Scientist: The binder covers a surface of helices, strands and acid-rich loops on a GCN5 family acetyltransferase from Dyella japonica. The target sequence is: MSITVRQATIHELDLVAPLFDAYRVFYGQASDLAAATRFLRERFQHHDAVVMVAIDEEGAGAGFVQLYPFFSSVRMARLYLLNDLFVAPHARRGGVGAALMHEATAFARAVGAVGMTLATAHTNLTAQRLYESLGWKRDEEFREYAIRF

The starting antibody Fv is: VH: QVHLVQSGSELKKPGASVKVSCKASGYSIADLTIKWVRQAPGQGLEWMGWISAKRDQSAYAQGFTGRFVFSLDTSVDTAFLEISSLKTEDTGIYYCATQPPPTESERRTGKAGEEVWGRGTLVTVSS VL: QSVLTQPPSASGTPGQSVNISCSGSSSKSELGAVYWYQQLPGTAPKLLIYRNNLRRSGVPDRFSGSKSDTSASLAISGLRSEDEADYYCATHNVITGIKLFGGGTKLTVL

Folding the sequences together gives this model.
């Protein structure tokens, strides 16, 4: 499998939206491509996210990663949250996940971010192994707290 | 440049088996994904599925998950489609196709690599 | 199983334009990336357009693709007799990696 990874714009919505819908189904949501498309269109229109898409030799989407911008106040610097990473089932075992991670990291460095963060389930050993193999370090310094409304 | 050369026409009776070959040249089949397409007489095209040696994986479309088996022999750069328990509705032309990686010229101009098709193998199943 | 709907036939005279439509099985169905194939009589299919509007190498500018959320169209301008063929739209299934073809449109020139 030959792939190209690049930053998606609204013009790649047709590639990213089906992948995002499949990603949501993987996490237990009902398929709703129209809603997935509207959500992503809003992210592109509002510049709320950075999306990288992996494109195979046929021009089809093979995977995506979505980054959300935020900041370190102490460092007065930009950070990125790697919120979503998905590789289409048929495209797995082709290095697509690592390629998406490399491009996301390269983007963050190029725009002057001082780091990236992510969270993954304790039980998701496959993703944990991927991230650690790419030099990501588990954070053991801070606790995270959440409140629901 | 990749070329796909398919085996010749087959005439079979219902209940028999057939094995269609698709030989790749100009590129190692181990680095290609080979796709299979059926076209019944006077009908449209149906993607049957694909096989990839590199991913050690294949997938079959709905309707092709039983009697249809894709295989590869990388030592002779040949893909195979085997159809068992042939039925008269299996009559048609069977194409193999692939999308090789783009050449350097194609990458430089931002174009996808050329999709390549075999000329098709006619399989006729008649009682 | 999803169905892509195309008109069974289309026609035009040399020099005119024709559009061939492609739509999903319901009005709520979003289309992913759309591909267009040409099959000349007695030959294997040939990919013309990938990802909605990108022309393959060697495909003349008079072939163009467009897409809305739920439908796609292949436009052929400056129609020529050699354009007489069957035309198929296709979409990609991101789970299986298998394309789904539309039913095809037979284009008659003159």
């Amino acid at each position: 499998m030959s792939i190209t990874v690049r930053q998606a714009t609204i013009h790649e919505l047709d590639l990213v939206a089906p992948l995002f819908d499949a990603y949501r189904v993987f996490y237990g949501q009902a398929s709703d491509l129209a809603a997935a498309t509207r959500f992503l269109r809003e992210r592109f229109q509002h510049h709320d996210a950075v999306v990288m898409v992996a494109i195979d030799e046929e021009g089809a989407g093979a995977g995506f990663v979505q980054l959300y911008p935020f900041f370190s106040s102490v460092r007065m610097a930009r950070l990125y949250l790697l919120n979503d990473l998905f590789v289409a089932p048929h495209a797995r075992r082709g290095g697509v996940g690592a390629a998406l991670m490399h491009e996301a990291t390269a983007f963050a460095r190029a725009v002057g971010a001082v780091g990236m963060t992510l969270a993954t389930a304790h039980t998701n050993l496959t993703a944990q192994r991927l991230y650690e193999s790419l030099g990501w370090k588990r954070d053991e310094e801070f606790r995270e707290y959440a409140i629901r409304f | 440049q990749v070329h796909l050369v398919q085996s010749g026409s087959e005439l079979k009776k219902p209940g028999a088996s057939v094995k269609v070959s698709c030989k790749a040249s100009g590129y190692s089949i181990a680095d290609l994904t080979i796709k299979w397409v059926r076209q019944a007489p006077g009908q449209g095209l149906e993607w049957m599925g694909w096989i990839s040696a590199k991913r050690d994986q294949s997938a079959y479309a709905q309707g092709f998950t039983g009697r249809f088996v894709f295989s590869l022999d990388t030592s002779v750069d040949t893909a195979f489609l085997e159809i068992s328990s042939l039925k008269t509705e299996d009559t048609g032309i069977y194409y193999c196709a692939t999308q090789p990686p783009p050449t350097e010229s194609e990458r430089r101009t931002g174009k996808a690599g050329e999709e390549v098709w075999g000329r098709g193998t006619l399989v006729t199943v008649s009682s | 199983q999803s169905v892509l709907t195309q008109p069974p036939s289309a026609s035009g005279t040399p020099g005119q334009s024709v559009n061939i439509s492609c739509s999903g099985s319901s009005s709520k169905s979003e289309l992913g990336a759309v591909y267009w194939y040409q099959q000349l009589p007695g030959t294997a299919p040939k990919l013309l357009i990938y990802r909605n509007n990108l022309r393959r190498s060697g495909v003349p500018d008079r072939f163009s693709g467009s897409k809305s959320d739920t439908s796609a169209s292949l436009a052929i301008s400056g129609l020529r007799s050699e354009d007489e063929a069957d035309y198929y739209c296709a979409t990609h299934n991101v789970i299986t990696g298998i394309k789904l073809f539309g039913g095809g449109t037979k284009l008659t020139v003159l």

Colleague: Numbering runs sequentially along each chain. All structures and binding outcomes here are computed, not measured.

Scientist: What does leucine in place of heavy Pro102 do?

Colleague: It is predicted to be helpful. Proline only grazes target Ser2, whereas leucine packs against Ser2 and Glu57 and makes a backbone hydrogen bond to Ser2, plausibly using the amide hydrogen proline lacks. This becomes the parent sequence.

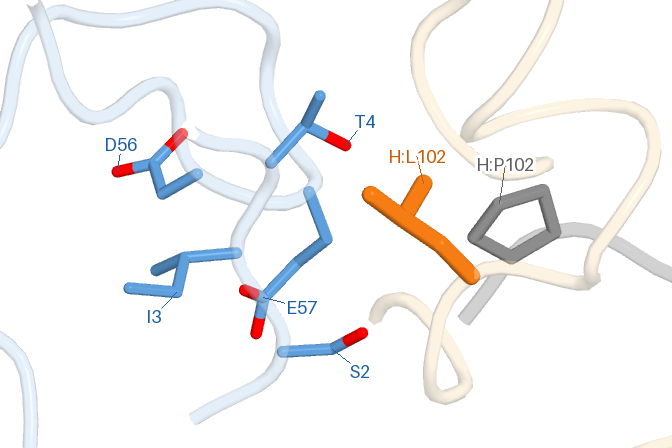
Leucine in place of heavy Pro102 near target Ser2 and Glu57, with the old side chain gray, the new orange and target residues blue. In every panel, a dashed line is a polar contact in that particular model; the description keeps to bonds found in a majority of the models.

Scientist: And isoleucine in place of heavy Arg55, with valine in place of light Gly97?

Colleague: The pair is predicted to be very harmful. Arg55 packs against target Met1 and hydrogen-bonds to His90 and Arg93, while Gly97 skims His90. The mutant has no reliable placement, so its contacts are unknown.

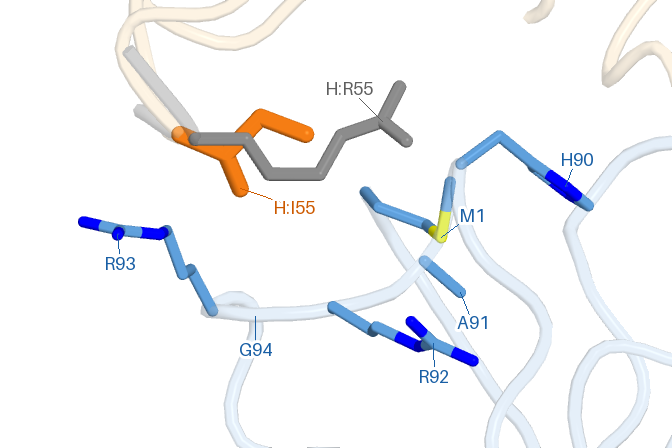
Isoleucine in place of heavy Arg55, with target Met1, His90 and Arg93.

Scientist: What about heavy asparagine in place of Lys35, glutamine in place of Thr109 and histidine in place of Gly113?

Colleague: The modelled interaction gets much weaker. Neutral asparagine loses the salt bridge to target Glu58, histidine trades a backbone hydrogen bond with target Glu57 for packing, and glutamine finds no steady partner. Any could contribute.

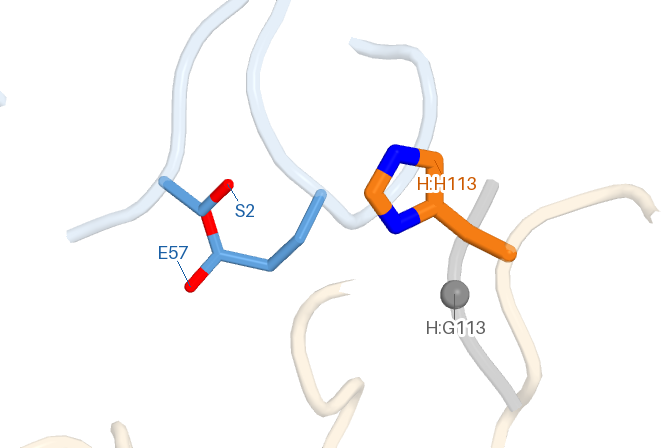
Histidine in place of heavy Gly113, with target Ser2 and Glu57.

Scientist: Proline in place of light Gly97, alone?

Colleague: That is predicted to be very harmful. Like glycine, proline hardly touches the target, but nearby light Ile95 loses its packing on target Pro89 and backbone bond with His90, despite new contacts elsewhere. This CDR-L3 position may need glycine's flexibility, which would also fit the valine trial.

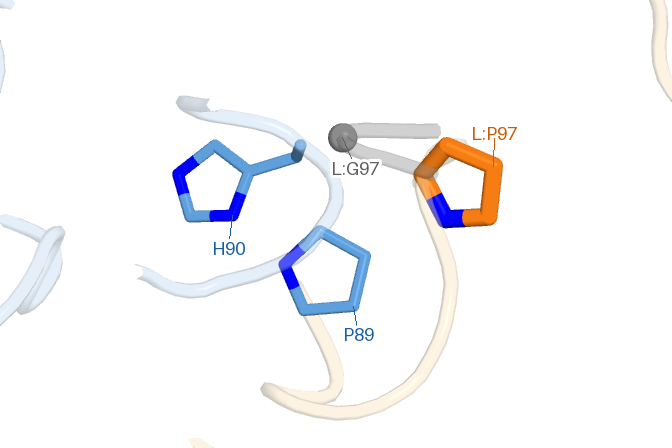
Proline in place of light Gly97 near target Pro89 and His90, with the old binder laid onto the new pose.

Scientist: How about lysine in place of heavy Arg107, proline in place of light Gly32 and isoleucine in place of light His92?

Colleague: The modelled interaction gets stronger, and all three are kept. The contacts don't explain why: lysine gives up hydrogen bonds to target Ser2, Ile3 and Arg6, isoleucine loosens the packing on target Ala60, and proline adds only glancing contacts.

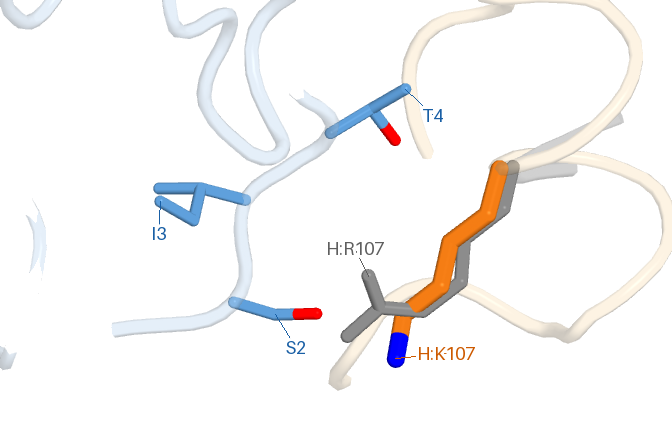
Lysine in place of heavy Arg107, with target Ser2, Ile3 and Thr4.

Scientist: Next, heavy lysine in place of Gln57 and asparagine in place of Gln99?

Colleague: Together they are predicted to be helpful, and join the parent sequence. Lysine turns a marginal contact into a hydrogen bond to the backbone of target Pro89. The shorter asparagine drops a hydrogen bond but still packs against target Glu57 and Glu58.

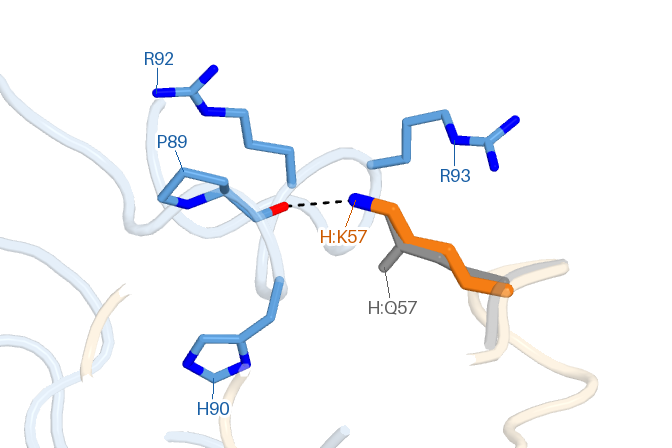
Lysine in place of heavy Gln57, with target Pro89, His90, Arg92 and Arg93.

Scientist: And heavy leucine in place of Asn99, arginine in place of Lys107 and arginine in place of Gly110?

Colleague: The modelled interaction gets far weaker, so the parent sequence stays. Leucine packs where asparagine does, but neither arginine holds a contact, and heavy Leu102 loses its bond to target Ser2. Position 110 lies near target Arg6, so charge repulsion may contribute.

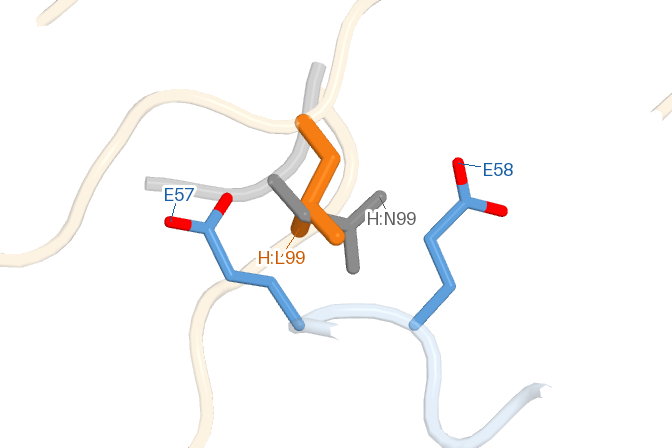
Leucine in place of heavy Asn99, with target Glu57 and Glu58.

Scientist: Serine in place of heavy Lys107, phenylalanine in place of light Tyr50 and lysine in place of light Ile95?

Colleague: This set is predicted to be very harmful. Serine loses the hold on target Thr4, while phenylalanine, like tyrosine, only brushes target Glu58. Lysine keeps the backbone bond with target His90 but stops packing on Pro89, whose ring probably prefers a nonpolar neighbour.

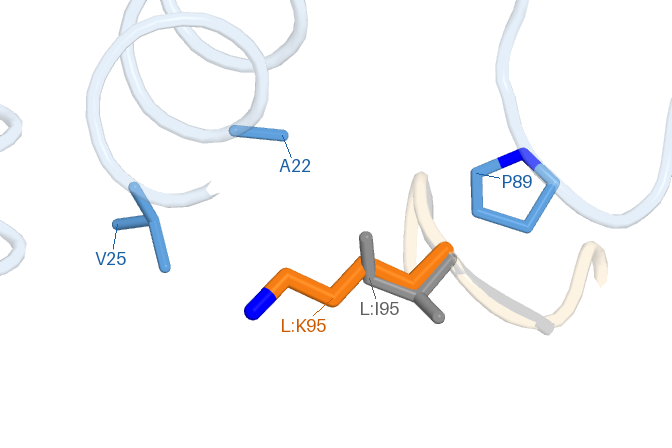
Lysine in place of light Ile95, with target Ala22, Val25 and Pro89.

Scientist: What of heavy alanine in place of Thr33, arginine in place of Lys35 and lysine in place of Asp56?

Colleague: They are predicted to be harmless, though without benefit, and are not kept. Arginine preserves the salt bridge to target Glu58, suggesting either positive side chain serves. The other two lose only faint contacts.

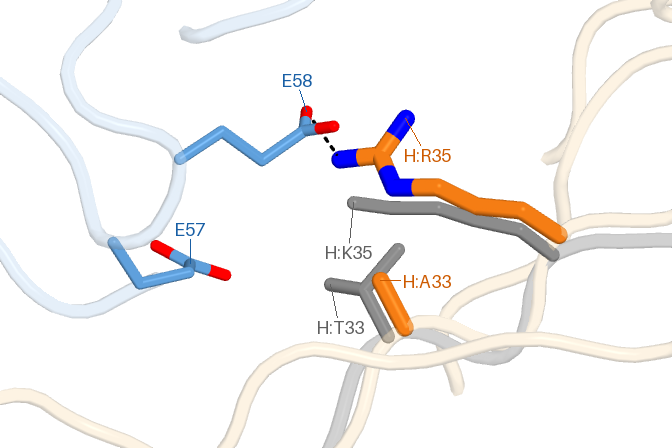
Arginine in place of heavy Lys35 and alanine in place of heavy Thr33, with target Glu57 and Glu58.

Scientist: Then alanine in place of heavy Gly110, serine in place of heavy Gly113 and tyrosine in place of light Glu30?

Colleague: The modelled interaction strengthens, and all three carry forward. Alanine packs against target Arg6, where glycine scarcely reaches. Serine keeps the backbone bond with target Glu57 and adds another hydrogen bond there. Tyrosine still packs on target Leu33 and Thr37, and now hydrogen-bonds to Asp14.

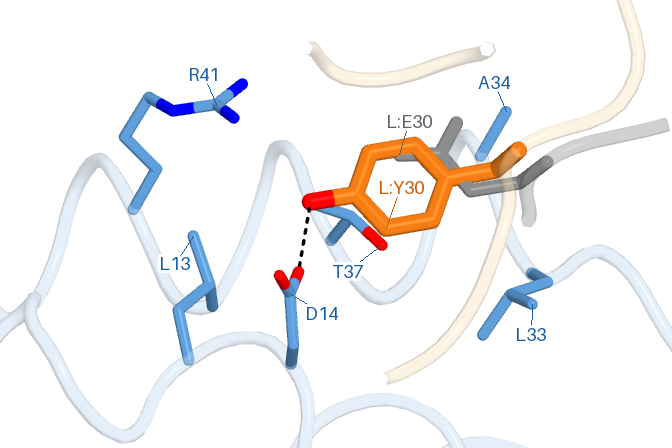
Tyrosine in place of light Glu30, with target Asp14, Leu33 and Thr37.

Scientist: What happens with glycine in place of light Tyr30?

Colleague: It is predicted to be harmless, and tyrosine stays. The bond to target Asp14 and the ring's packing vanish, but light Pro32 now packs against target Pro18 and Leu33, perhaps compensating. The ring therefore seems dispensable.

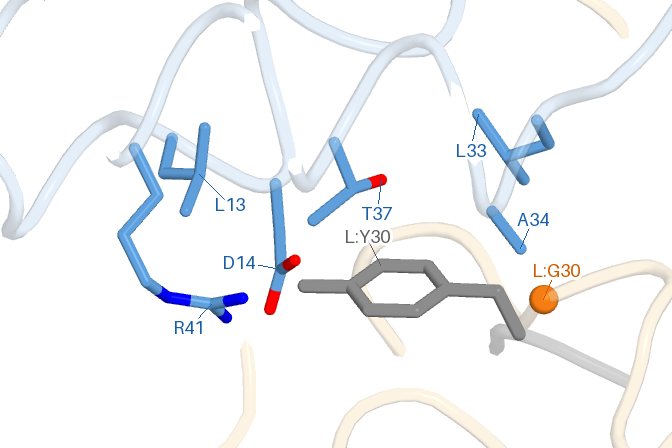
Glycine in place of light Tyr30, with target Asp14, Leu33 and Ala34.

Scientist: And light arginine in place of Tyr50, with valine in place of Ile95?

Colleague: The modelled interaction gets weaker. Valine retains isoleucine's contacts with target Pro89 and His90, and arginine just grazes Glu58. However, heavy Asn99 and light Tyr35 lose hydrogen bonds to the backbone of target Glu57 and Glu58, suggesting a disturbed fit around that loop.

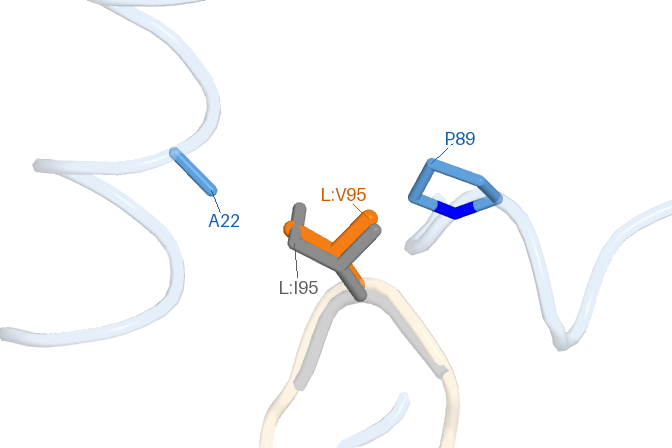
Valine in place of light Ile95, with target Ala22 and Pro89.

Scientist: Asparagine in place of heavy Trp50, with tryptophan in place of light Val94?

Colleague: The pair is predicted to be very harmful. Asparagine loses the broad ring that rests on target His90. The new tryptophan keeps valine's contact with target Pro18 but not Leu19; it gains a backbone bond to His90, while heavy Arg55 and Lys57 each lose a hydrogen bond.

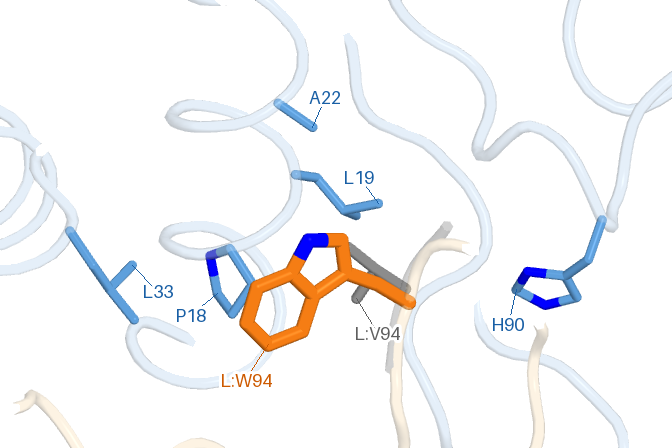
Tryptophan in place of light Val94, with target Pro18, Leu19 and His90.

Scientist: How about light serine in place of Tyr50, tyrosine in place of Arg51 and tryptophan in place of Val94?

Colleague: Modelled binding gets much weaker. Serine makes no steady contact, and tyrosine reaches target His11 but forfeits the salt bridge to Glu12. Tryptophan touches more residues than valine, yet again misses target Leu19. Its bulk may be a problem, though neither trial isolates it.

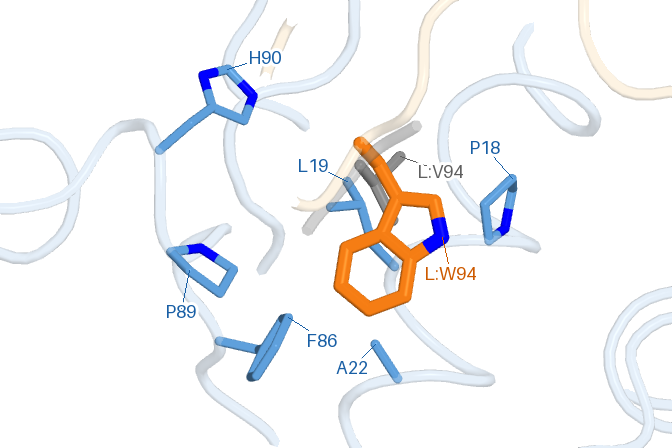
Tryptophan in place of light Val94, with target Pro18, Leu19, Ala22, Phe86 and Pro89.

Scientist: And tyrosine in place of heavy Ser113?

Colleague: It is predicted to be harmful. The ring packs along target Glu57 to Gly59, but serine's hydrogen bonds to Glu57 disappear, as does that of heavy Asn99. Alongside the histidine trial, this suggests only small residues let the backbones approach closely.

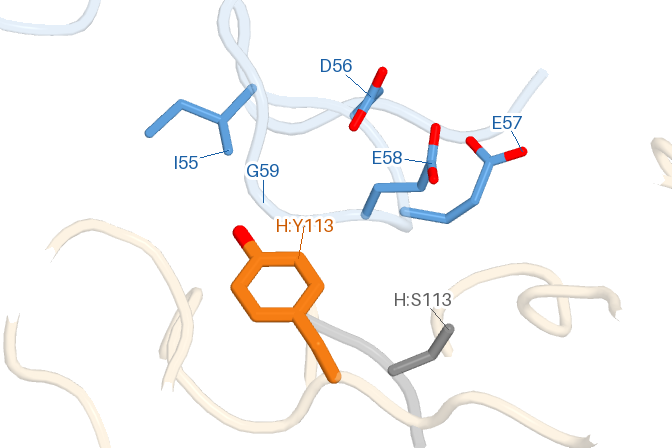
Tyrosine in place of heavy Ser113, with target Ile55 through Gly59.

Scientist: Which design comes out best overall?

Colleague: The parent sequence with heavy Lys57, Asn99, Leu102, Lys107, Ala110 and Ser113, and light Tyr30, Pro32 and Ile92. Its modelled interaction is far stronger than the start's, with a confidently predicted interface: VH: QVHLVQSGSELKKPGASVKVSCKASGYSIADLTIKWVRQAPGQGLEWMGWISAKRDKSAYAQGFTGRFVFSLDTSVDTAFLEISSLKTEDTGIYYCATNPPLTESEKRTAKASEEVWGRGTLVTVSS VL: QSVLTQPPSASGTPGQSVNISCSGSSSKSYLPAVYWYQQLPGTAPKLLIYRNNLRRSGVPDRFSGSKSDTSASLAISGLRSEDEADYYCATINVITGIKLFGGGTKLTVL

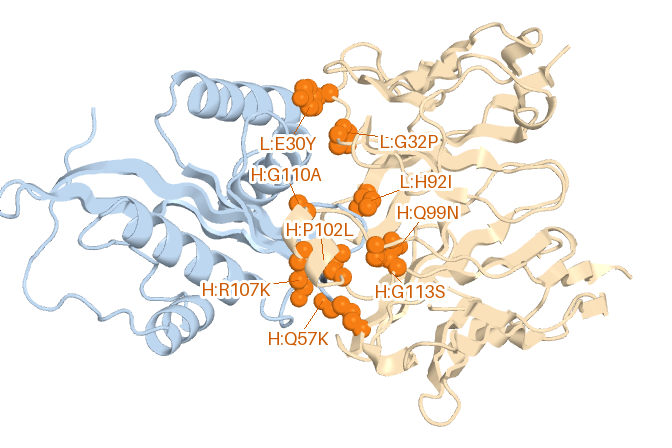
The final complex, with the target pale blue, the binder pale orange and side chains that differ from the start as orange spheres.

Scientist: So what does this target want from a binder?

Colleague: At the target's Glu57–Glu58 loop, the predictions favor lysine or arginine at heavy 35, a small residue at heavy 113 and a polar amide at heavy 99. Beside target Ser2, they favor heavy Leu102 over proline. Around target Pro89 and His90, they favor heavy Trp50, Arg55 and Lys57, nonpolar light Ile95 and flexible light Gly97. Light Val94 covers target Pro18 and Leu19, and light Arg51 pairs with target Glu12, while light 30 is tolerant.

They disfavor proline at light 97 and a large ring at heavy 113. Less certainly, since these mutations come in groups, they argue against bulk at light 94, positive charge at heavy 110 and removing the salt bridges to target Glu12 and Glu58.